Side-chain edits in a nanobody designed against PqqD

The target is coenzyme PQQ synthesis protein D (PqqD) from Actinokineospora.

Target sequence: MSVSLRAEVSMATSALGAVLLDERTGKYWQLNRSGKQVLETLLAGGTLPDVVAAVTSVYRADPDTVAADAEDLVAHLLSSGLITR

Starting nanobody, numbered sequentially rather than by an antibody scheme: QVQLQESGGGLVQAGGSLRLSCTASGRTFSSLTMGWFRQAPGKEREFVATVSRSGSSTDYADSVKGRFTISRDNAKNTVYLQMNSLKPEDTAVYYCAATPNPFLLTERFFKYWGQGTQVTVSS

The two are predicted to dock like this:
Amino acid sequence: MSVSLRAEVSMATSALGAVLLDERTGKYWQLNRSGKQVLETLLAGGTLPDVVAAVTSVYRADPDTVAADAEDLVAHLLSSGLITR
Amino acid sequence: QVQLQESGGGLVQAGGSLRLSCTASGRTFSSLTMGWFRQAPGKEREFVATVSRSGSSTDYADSVKGRFTISRDNAKNTVYLQMNSLKPEDTAVYYCAATPNPFLLTERFFKYWGQGTQVTVSS
């Protein structure tokens, strides 16, 4: 699963999470630390199993739940015009 | 289809503690990420804390980390915010909120909201 930020979207990261800003609209998406990790893994070219491994190595979470949640996040970011495949 | 009711707000002196509770009616409490937001007069509503569906993971705003603790009891459909070492800048209306989304902290993605409870911290 290969994704990229769209050109009009900026990302600010910290130890506490991430903020995506759509510079065209001024709308923002604040991600928590696990959401930041999901997105960063995918932007680095990671697969869904890579995402699950990354999240479960840091957080107590069920792997199947993490996989479903990550797919939902990707679908949301795609439909919101923040990322592309 | 989910109703949230906050309680436990009030007036407290700086350095004091309060515990907020939020009870959910509805069948899907355990499938929701729960959170607390607050809004001070003249300011935008801001994120305070969230707790994962199972209770195993929490996130906090920098301004409250180390002083506030969020927790949940899925058997009682209740989420809590323990607020210690309160400061006058903590004065706000505190809102319980819920979302099925486990990753997004932005308030527009929280689908369910309580009516808020006032916390006032005097100096």

All structures and effects on binding are computational predictions, not measurements.

The first mutant carries Phe103→Gln and Leu104→Asn in the nanobody's CDR3, and its predicted affinity is far lower. In the starting design, Phe103 shares a backbone hydrogen bond with target Asn32 and lies against target Ser34, Gly35, Val38, Asp69 and Leu73, while Leu104 meets target Trp29, Leu31 and Leu73. The mutant has no reliable modelled placement, probably because two polar amides are a poor match for this largely nonpolar patch. The starting design remains the baseline.

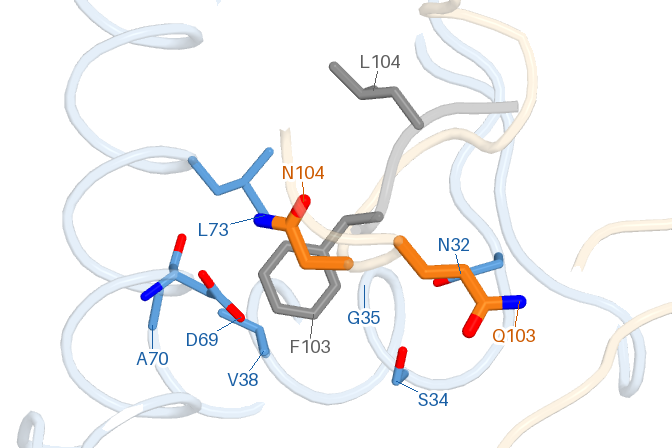
Phe103→Gln and Leu104→Asn overlaid on the earlier pose, with old side chains in gray, new ones in orange and target residues, including Asn32, Val38, Asp69 and Leu73, in blue. The close-ups each come from a single predicted structure, whose polar contacts are dashed; some don't hold up in repeat predictions, and the text doesn't count them.

Leu32→Tyr, in CDR1, is expected to help. Neither side chain keeps a steady contact with the target, so the interface does not explain the gain, although an effect on the nanobody's own loops is possible. Tyr32 enters the baseline.

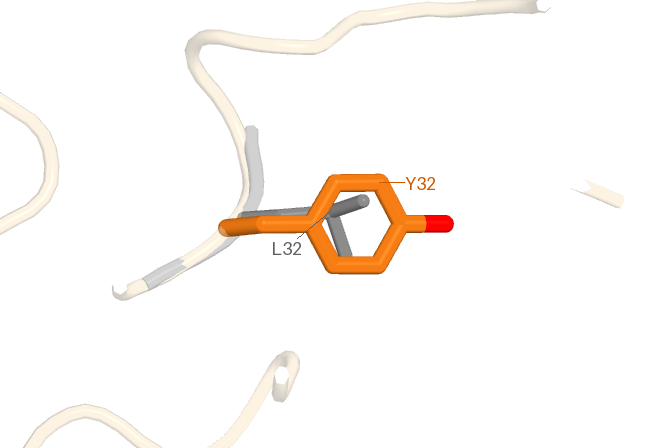
Leu32→Tyr, with no target residue near enough to be drawn.

With Asn101→Lys in CDR3, predicted affinity is much higher. The asparagine has no consistent partner, whereas the longer lysine reaches His76 on a target helix. Its positive charge may also suit the nearby acidic target residues Asp69 and Asp72. This edit is carried forward as well.

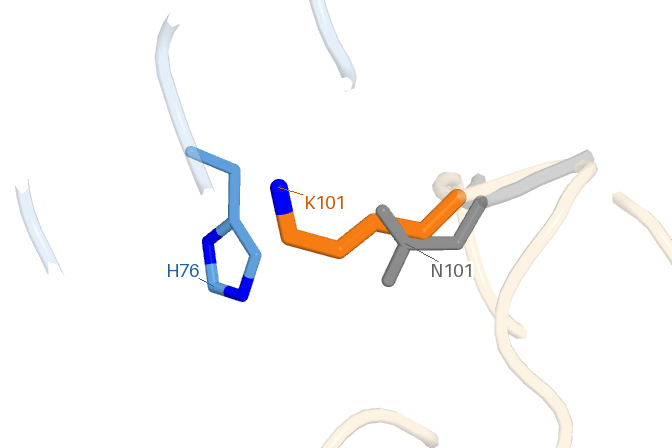
Asn101→Lys beside target His76.

Combining Arg53→His in CDR2 with Phe109→Ser in CDR3 is expected to hurt badly. In the baseline, Arg53 forms a salt bridge with target Asp69, and Phe109 rests against target Trp29 and His76. The mutant cannot be positioned with confidence. Histidine is shorter than arginine and mostly neutral, and serine has no ring to offer the aromatic partners, so either edit could be responsible. Neither is kept.

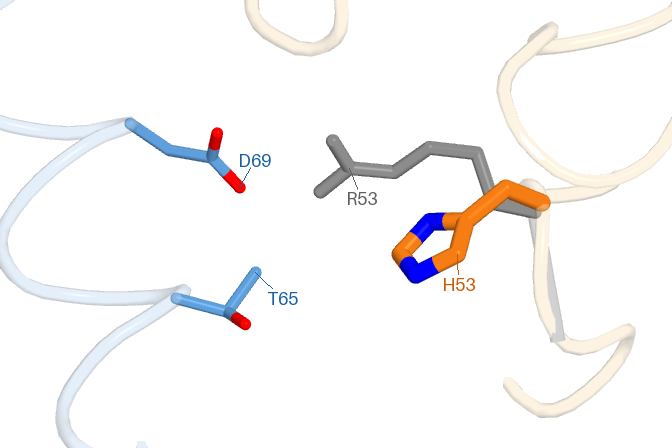
Arg53→His overlaid on the earlier pose, near target Thr65 and Asp69.

Asp59→Asn in CDR2, together with Phe109→Pro, gives a far lower predicted affinity than the baseline. The amide lacks the charge that lets Asp59 pair with target Arg33. Proline removes the aromatic ring from target Trp29 and His76 and may also distort CDR3. No dependable complex emerges, and the two effects cannot be separated.

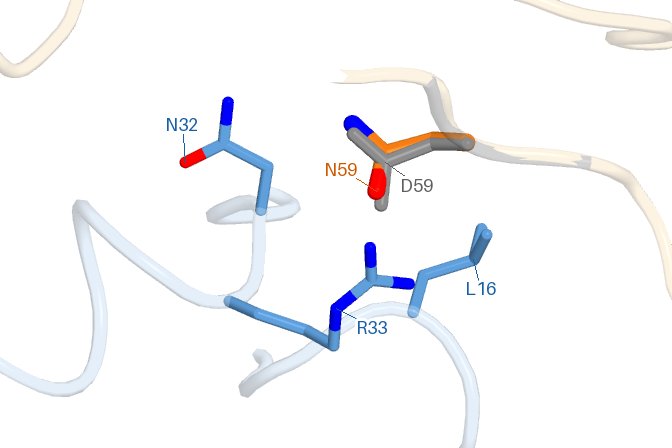
Asp59→Asn overlaid on the earlier pose, with target Leu16, Asn32 and Arg33.

For Leu104→Met, predicted affinity is lower. Methionine touches target Trp29 and Leu31 just as leucine does in the baseline, and the nanobody's Leu105 even gains a contact with Leu31. The contacts therefore do not account for the loss. The branched, less flexible leucine may simply fit this surface better, and it stays.

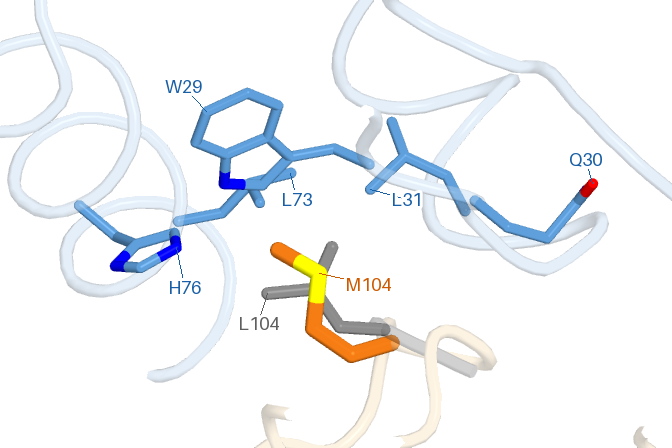
Leu104→Met among target Trp29, Leu31, Leu73 and His76.

Leu105→Tyr, in CDR3, leaves predicted affinity about the same. Both residues lie against target Leu16, Gln30 and Asn32 and form a main-chain hydrogen bond with Gln30. Tyrosine also touches target Leu31, and the nanobody's Thr106 gains a hydrogen bond to Gln30. The site apparently has room for a ring, but the added contacts bring no clear benefit and the baseline keeps leucine.

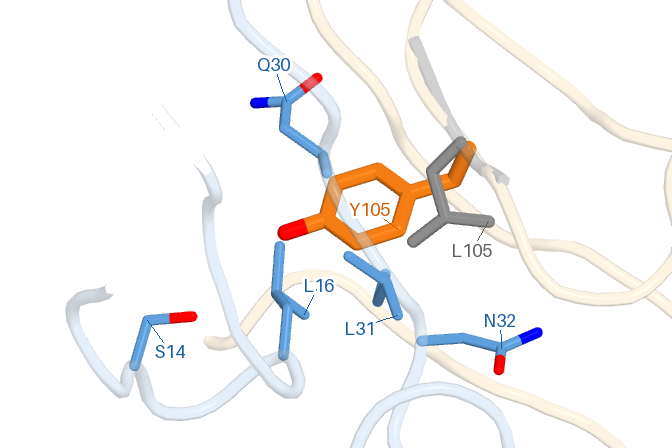
Leu105→Tyr with target Leu16, Gln30, Leu31 and Asn32.

The single edit Arg53→Pro is expected to hurt severely. The salt bridge to target Asp69 disappears, and proline makes no lasting contact in its place. This suggests that the charge pair matters, as the earlier mutant containing His53 also hints, though proline could additionally strain the CDR2 backbone. Arginine is retained.

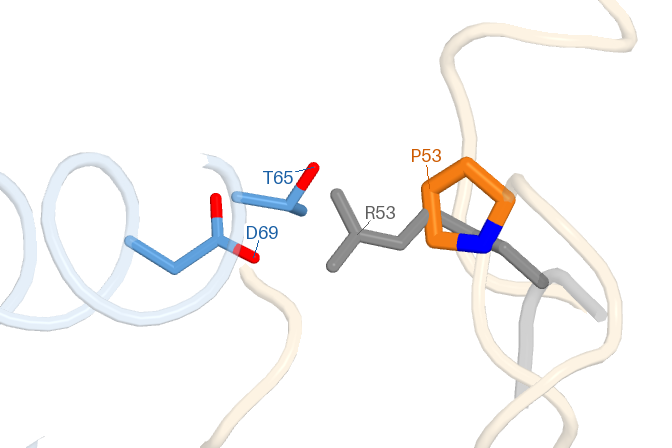
Arg53→Pro near target Thr65 and Asp69.

When Pro102→Val in CDR3 is paired with Leu105→Tyr, predicted affinity is far lower. In the baseline, Pro102 sits against target Asp69 and its backbone hydrogen-bonds to target Asn32; the mutant's binding geometry is uncertain. Because Tyr105 alone is neutral on this same baseline, valine is the likelier cause, perhaps because the proline ring holds the loop in shape for its backbone bonds. The pair is dropped.

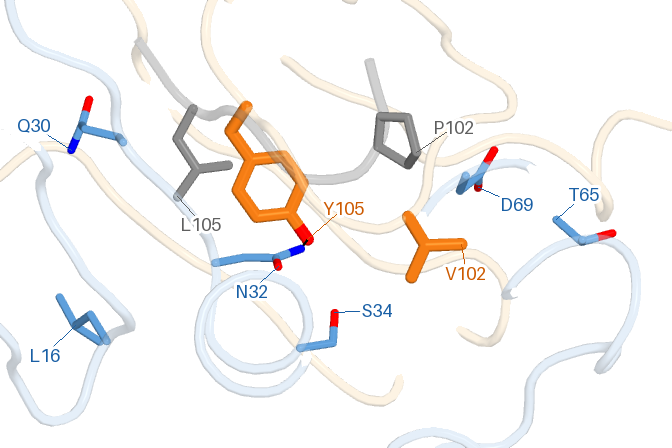
Pro102→Val and Leu105→Tyr, with target Leu16, Gln30, Asn32 and Asp69.

The neighbouring edits Leu105→Gly and Thr106→Ile are expected to hurt greatly. Glycine removes the side chain that covers target Leu16, Gln30 and Asn32 and makes the backbone more flexible. Isoleucine puts a nonpolar group where Thr106 hydrogen-bonds to the backbone of target Gln30. Either change could loosen the loop from this target strand, but the mutant yields no trustworthy pose, and the baseline stands.

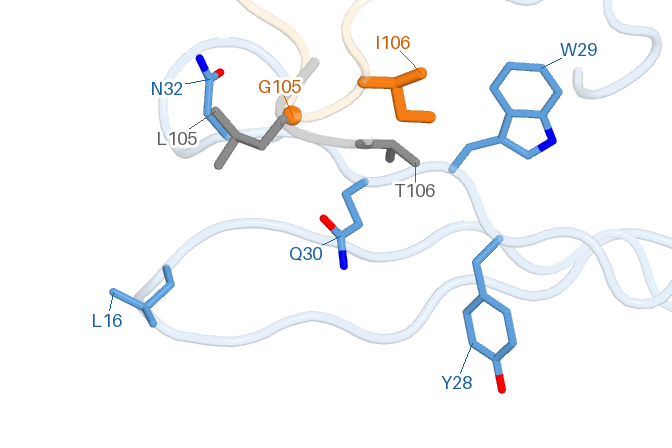
Leu105→Gly and Thr106→Ile, with target Leu16, Tyr28, Trp29, Gln30 and Asn32.

A mutant with Pro100→Lys and Thr106→Asp, both in CDR3, has higher predicted affinity. Position 100 has no stable target contact before or after. Asp106 preserves the hydrogen bond to the backbone of target Gln30 and adds packing against target Trp29 and Gln30, while the nanobody's Leu104 regains contact with target Leu73. The loop may sit more snugly, although neither edit can be credited alone. Both join the baseline.

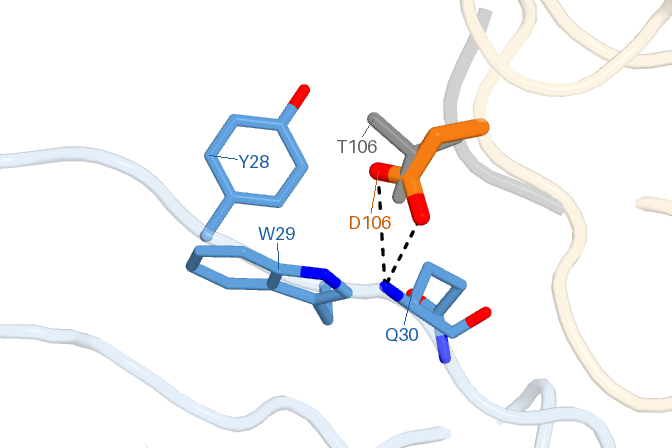
Thr106→Asp beside target Tyr28, Trp29 and Gln30.

Phe103→Tyr is expected to make little difference. Tyrosine keeps the backbone bond with target Asn32 and the same packing against target Ser34, Gly35, Val38, Asp69 and Leu73. The aromatic ring seems to be what counts, with the hydroxyl tolerated but finding no partner. Phenylalanine stays.

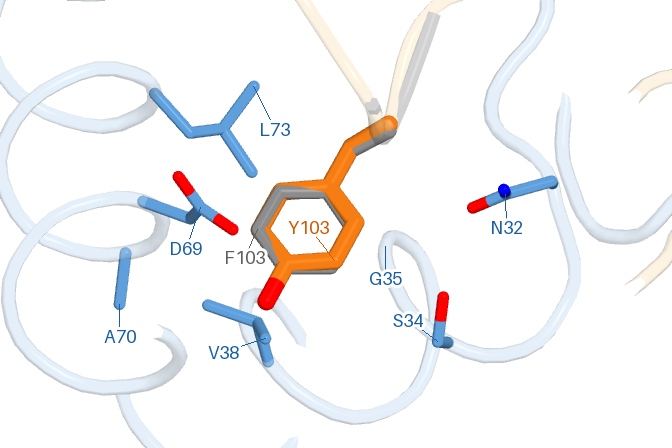
Phe103→Tyr among target Asn32, Ser34, Gly35, Val38, Asp69 and Leu73.

After Thr58→Val in CDR2, predicted affinity is essentially unchanged. This position hydrogen-bonds to target Arg33 through its backbone, and valine, which is close to threonine in shape, preserves that bond. The hydroxyl appears dispensable, but the edit is not adopted.

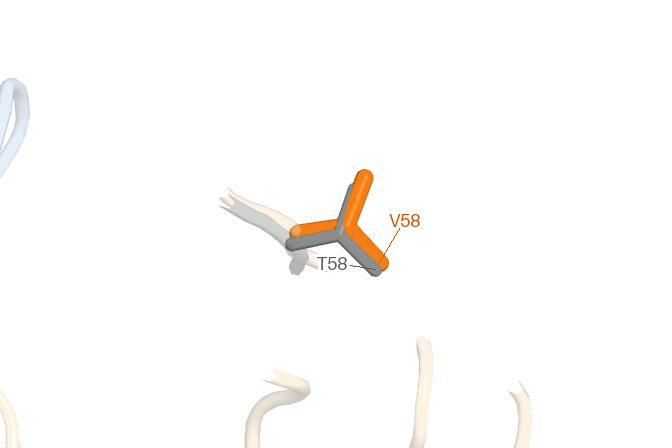
Thr58→Val, with no target residue close enough to appear.

Pro102→Ser with Arg108→Asn, both in CDR3, makes predicted affinity much lower. Ser102 still touches target Asp69 and now hydrogen-bonds to it, but the backbone bond to target Asn32 is gone. The shorter Asn108 loses the bond that arginine makes to the backbone of target Tyr28. Farther away, the nanobody's Thr58 loses its bond to target Arg33, which suggests a wider shift of the interface. The share of each edit is unresolved, and both are discarded.

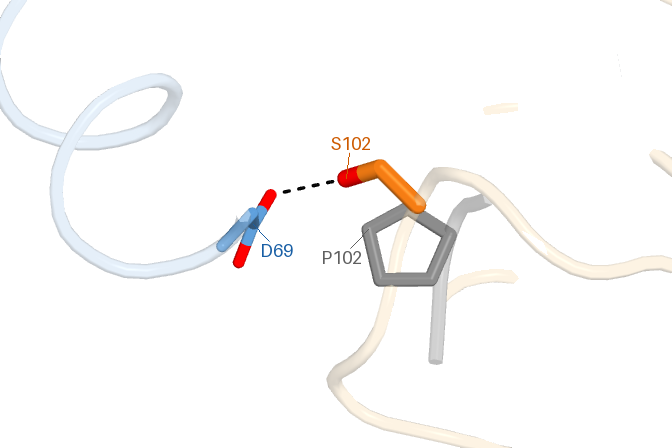
Pro102→Ser beside target Asp69.

Together, Thr58→Tyr and Leu105→Tyr are expected to hurt substantially. The model gives no confident arrangement, so the fate of their backbone bonds to target Arg33 and Gln30 is unknown. Since Tyr105 is neutral on an earlier baseline, suspicion falls on position 58, which accepts the compact valine but may lack room for a ring. The baseline is unchanged.

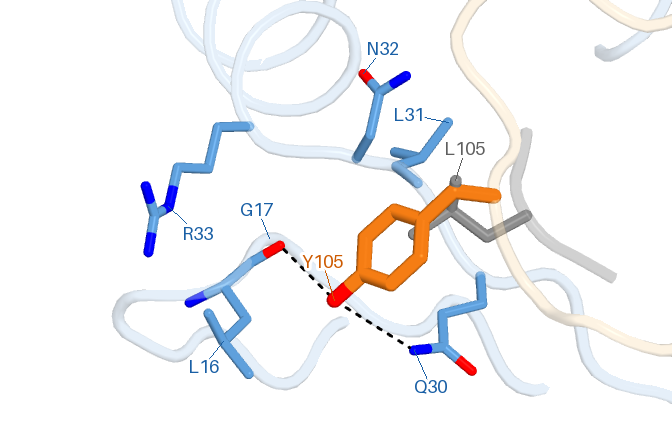
Leu105→Tyr in the double mutant, with target Leu16, Gln30, Asn32 and Arg33.

Ser56→Tyr, in CDR2, has about the same predicted affinity as the baseline. Serine hydrogen-bonds to the backbone of target Arg60, whereas tyrosine leans against that residue instead. One interaction plausibly offsets the other, and serine is kept.

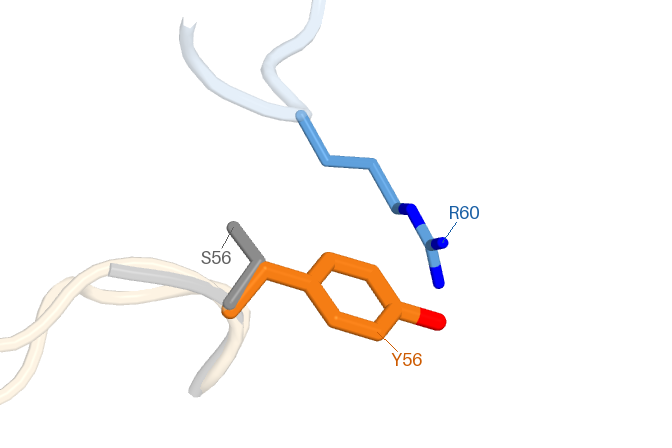
Ser56→Tyr beside target Arg60.

The best design overall carries Leu32→Tyr, Pro100→Lys, Asn101→Lys and Thr106→Asp. Its predicted affinity is far higher than that of the starting nanobody, and its interface is modelled with confidence.

Final sequence: QVQLQESGGGLVQAGGSLRLSCTASGRTFSSYTMGWFRQAPGKEREFVATVSRSGSSTDYADSVKGRFTISRDNAKNTVYLQMNSLKPEDTAVYYCAATKKPFLLDERFFKYWGQGTQVTVSS

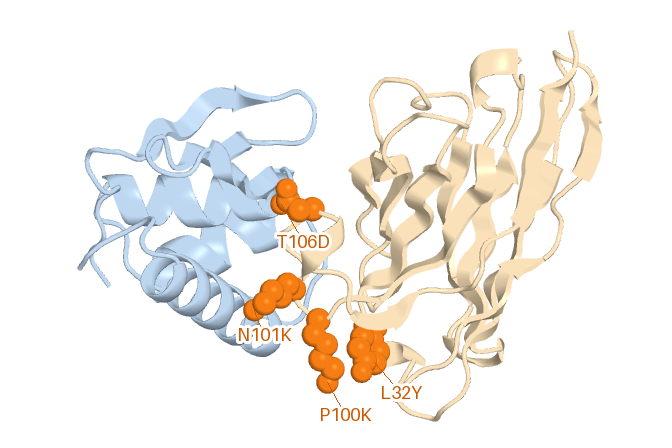
The final complex, with the target in pale blue, the nanobody in pale orange and the side chains that differ from the start as orange spheres.

Against this target, the predictions favor a CDR3 that hydrogen-bonds along the target strand from Tyr28 to Asn32 and covers the adjoining nonpolar surface. On the nanobody, that means proline at 102, an aromatic ring at 103, leucine rather than methionine at 104, and a sizeable side chain such as leucine or tyrosine at 105. The favored loop also has a small polar residue at 106, Arg108 reaching the target backbone, and Phe109 against target Trp29 and His76, though the evidence for these three and for Pro102 comes only from paired edits.

Around this core, the predictions favor complementary charges: nanobody Arg53 with target Asp69, nanobody Asp59 with target Arg33, and nanobody Lys101, the most helpful single edit, which forms a salt bridge with target Asp72 in the final model. The nanobody's Tyr32 and Lys100 belong to the best design without steadily touching the target, and position 56 accepts serine or tyrosine. The changes to avoid, mostly inferred from double mutants, are polar amides at 103 and 104, loss of the CDR2 charges or the ring at 109, replacement of Pro102 or Arg108, glycine at 105 combined with isoleucine at 106, and a bulky side chain at 58.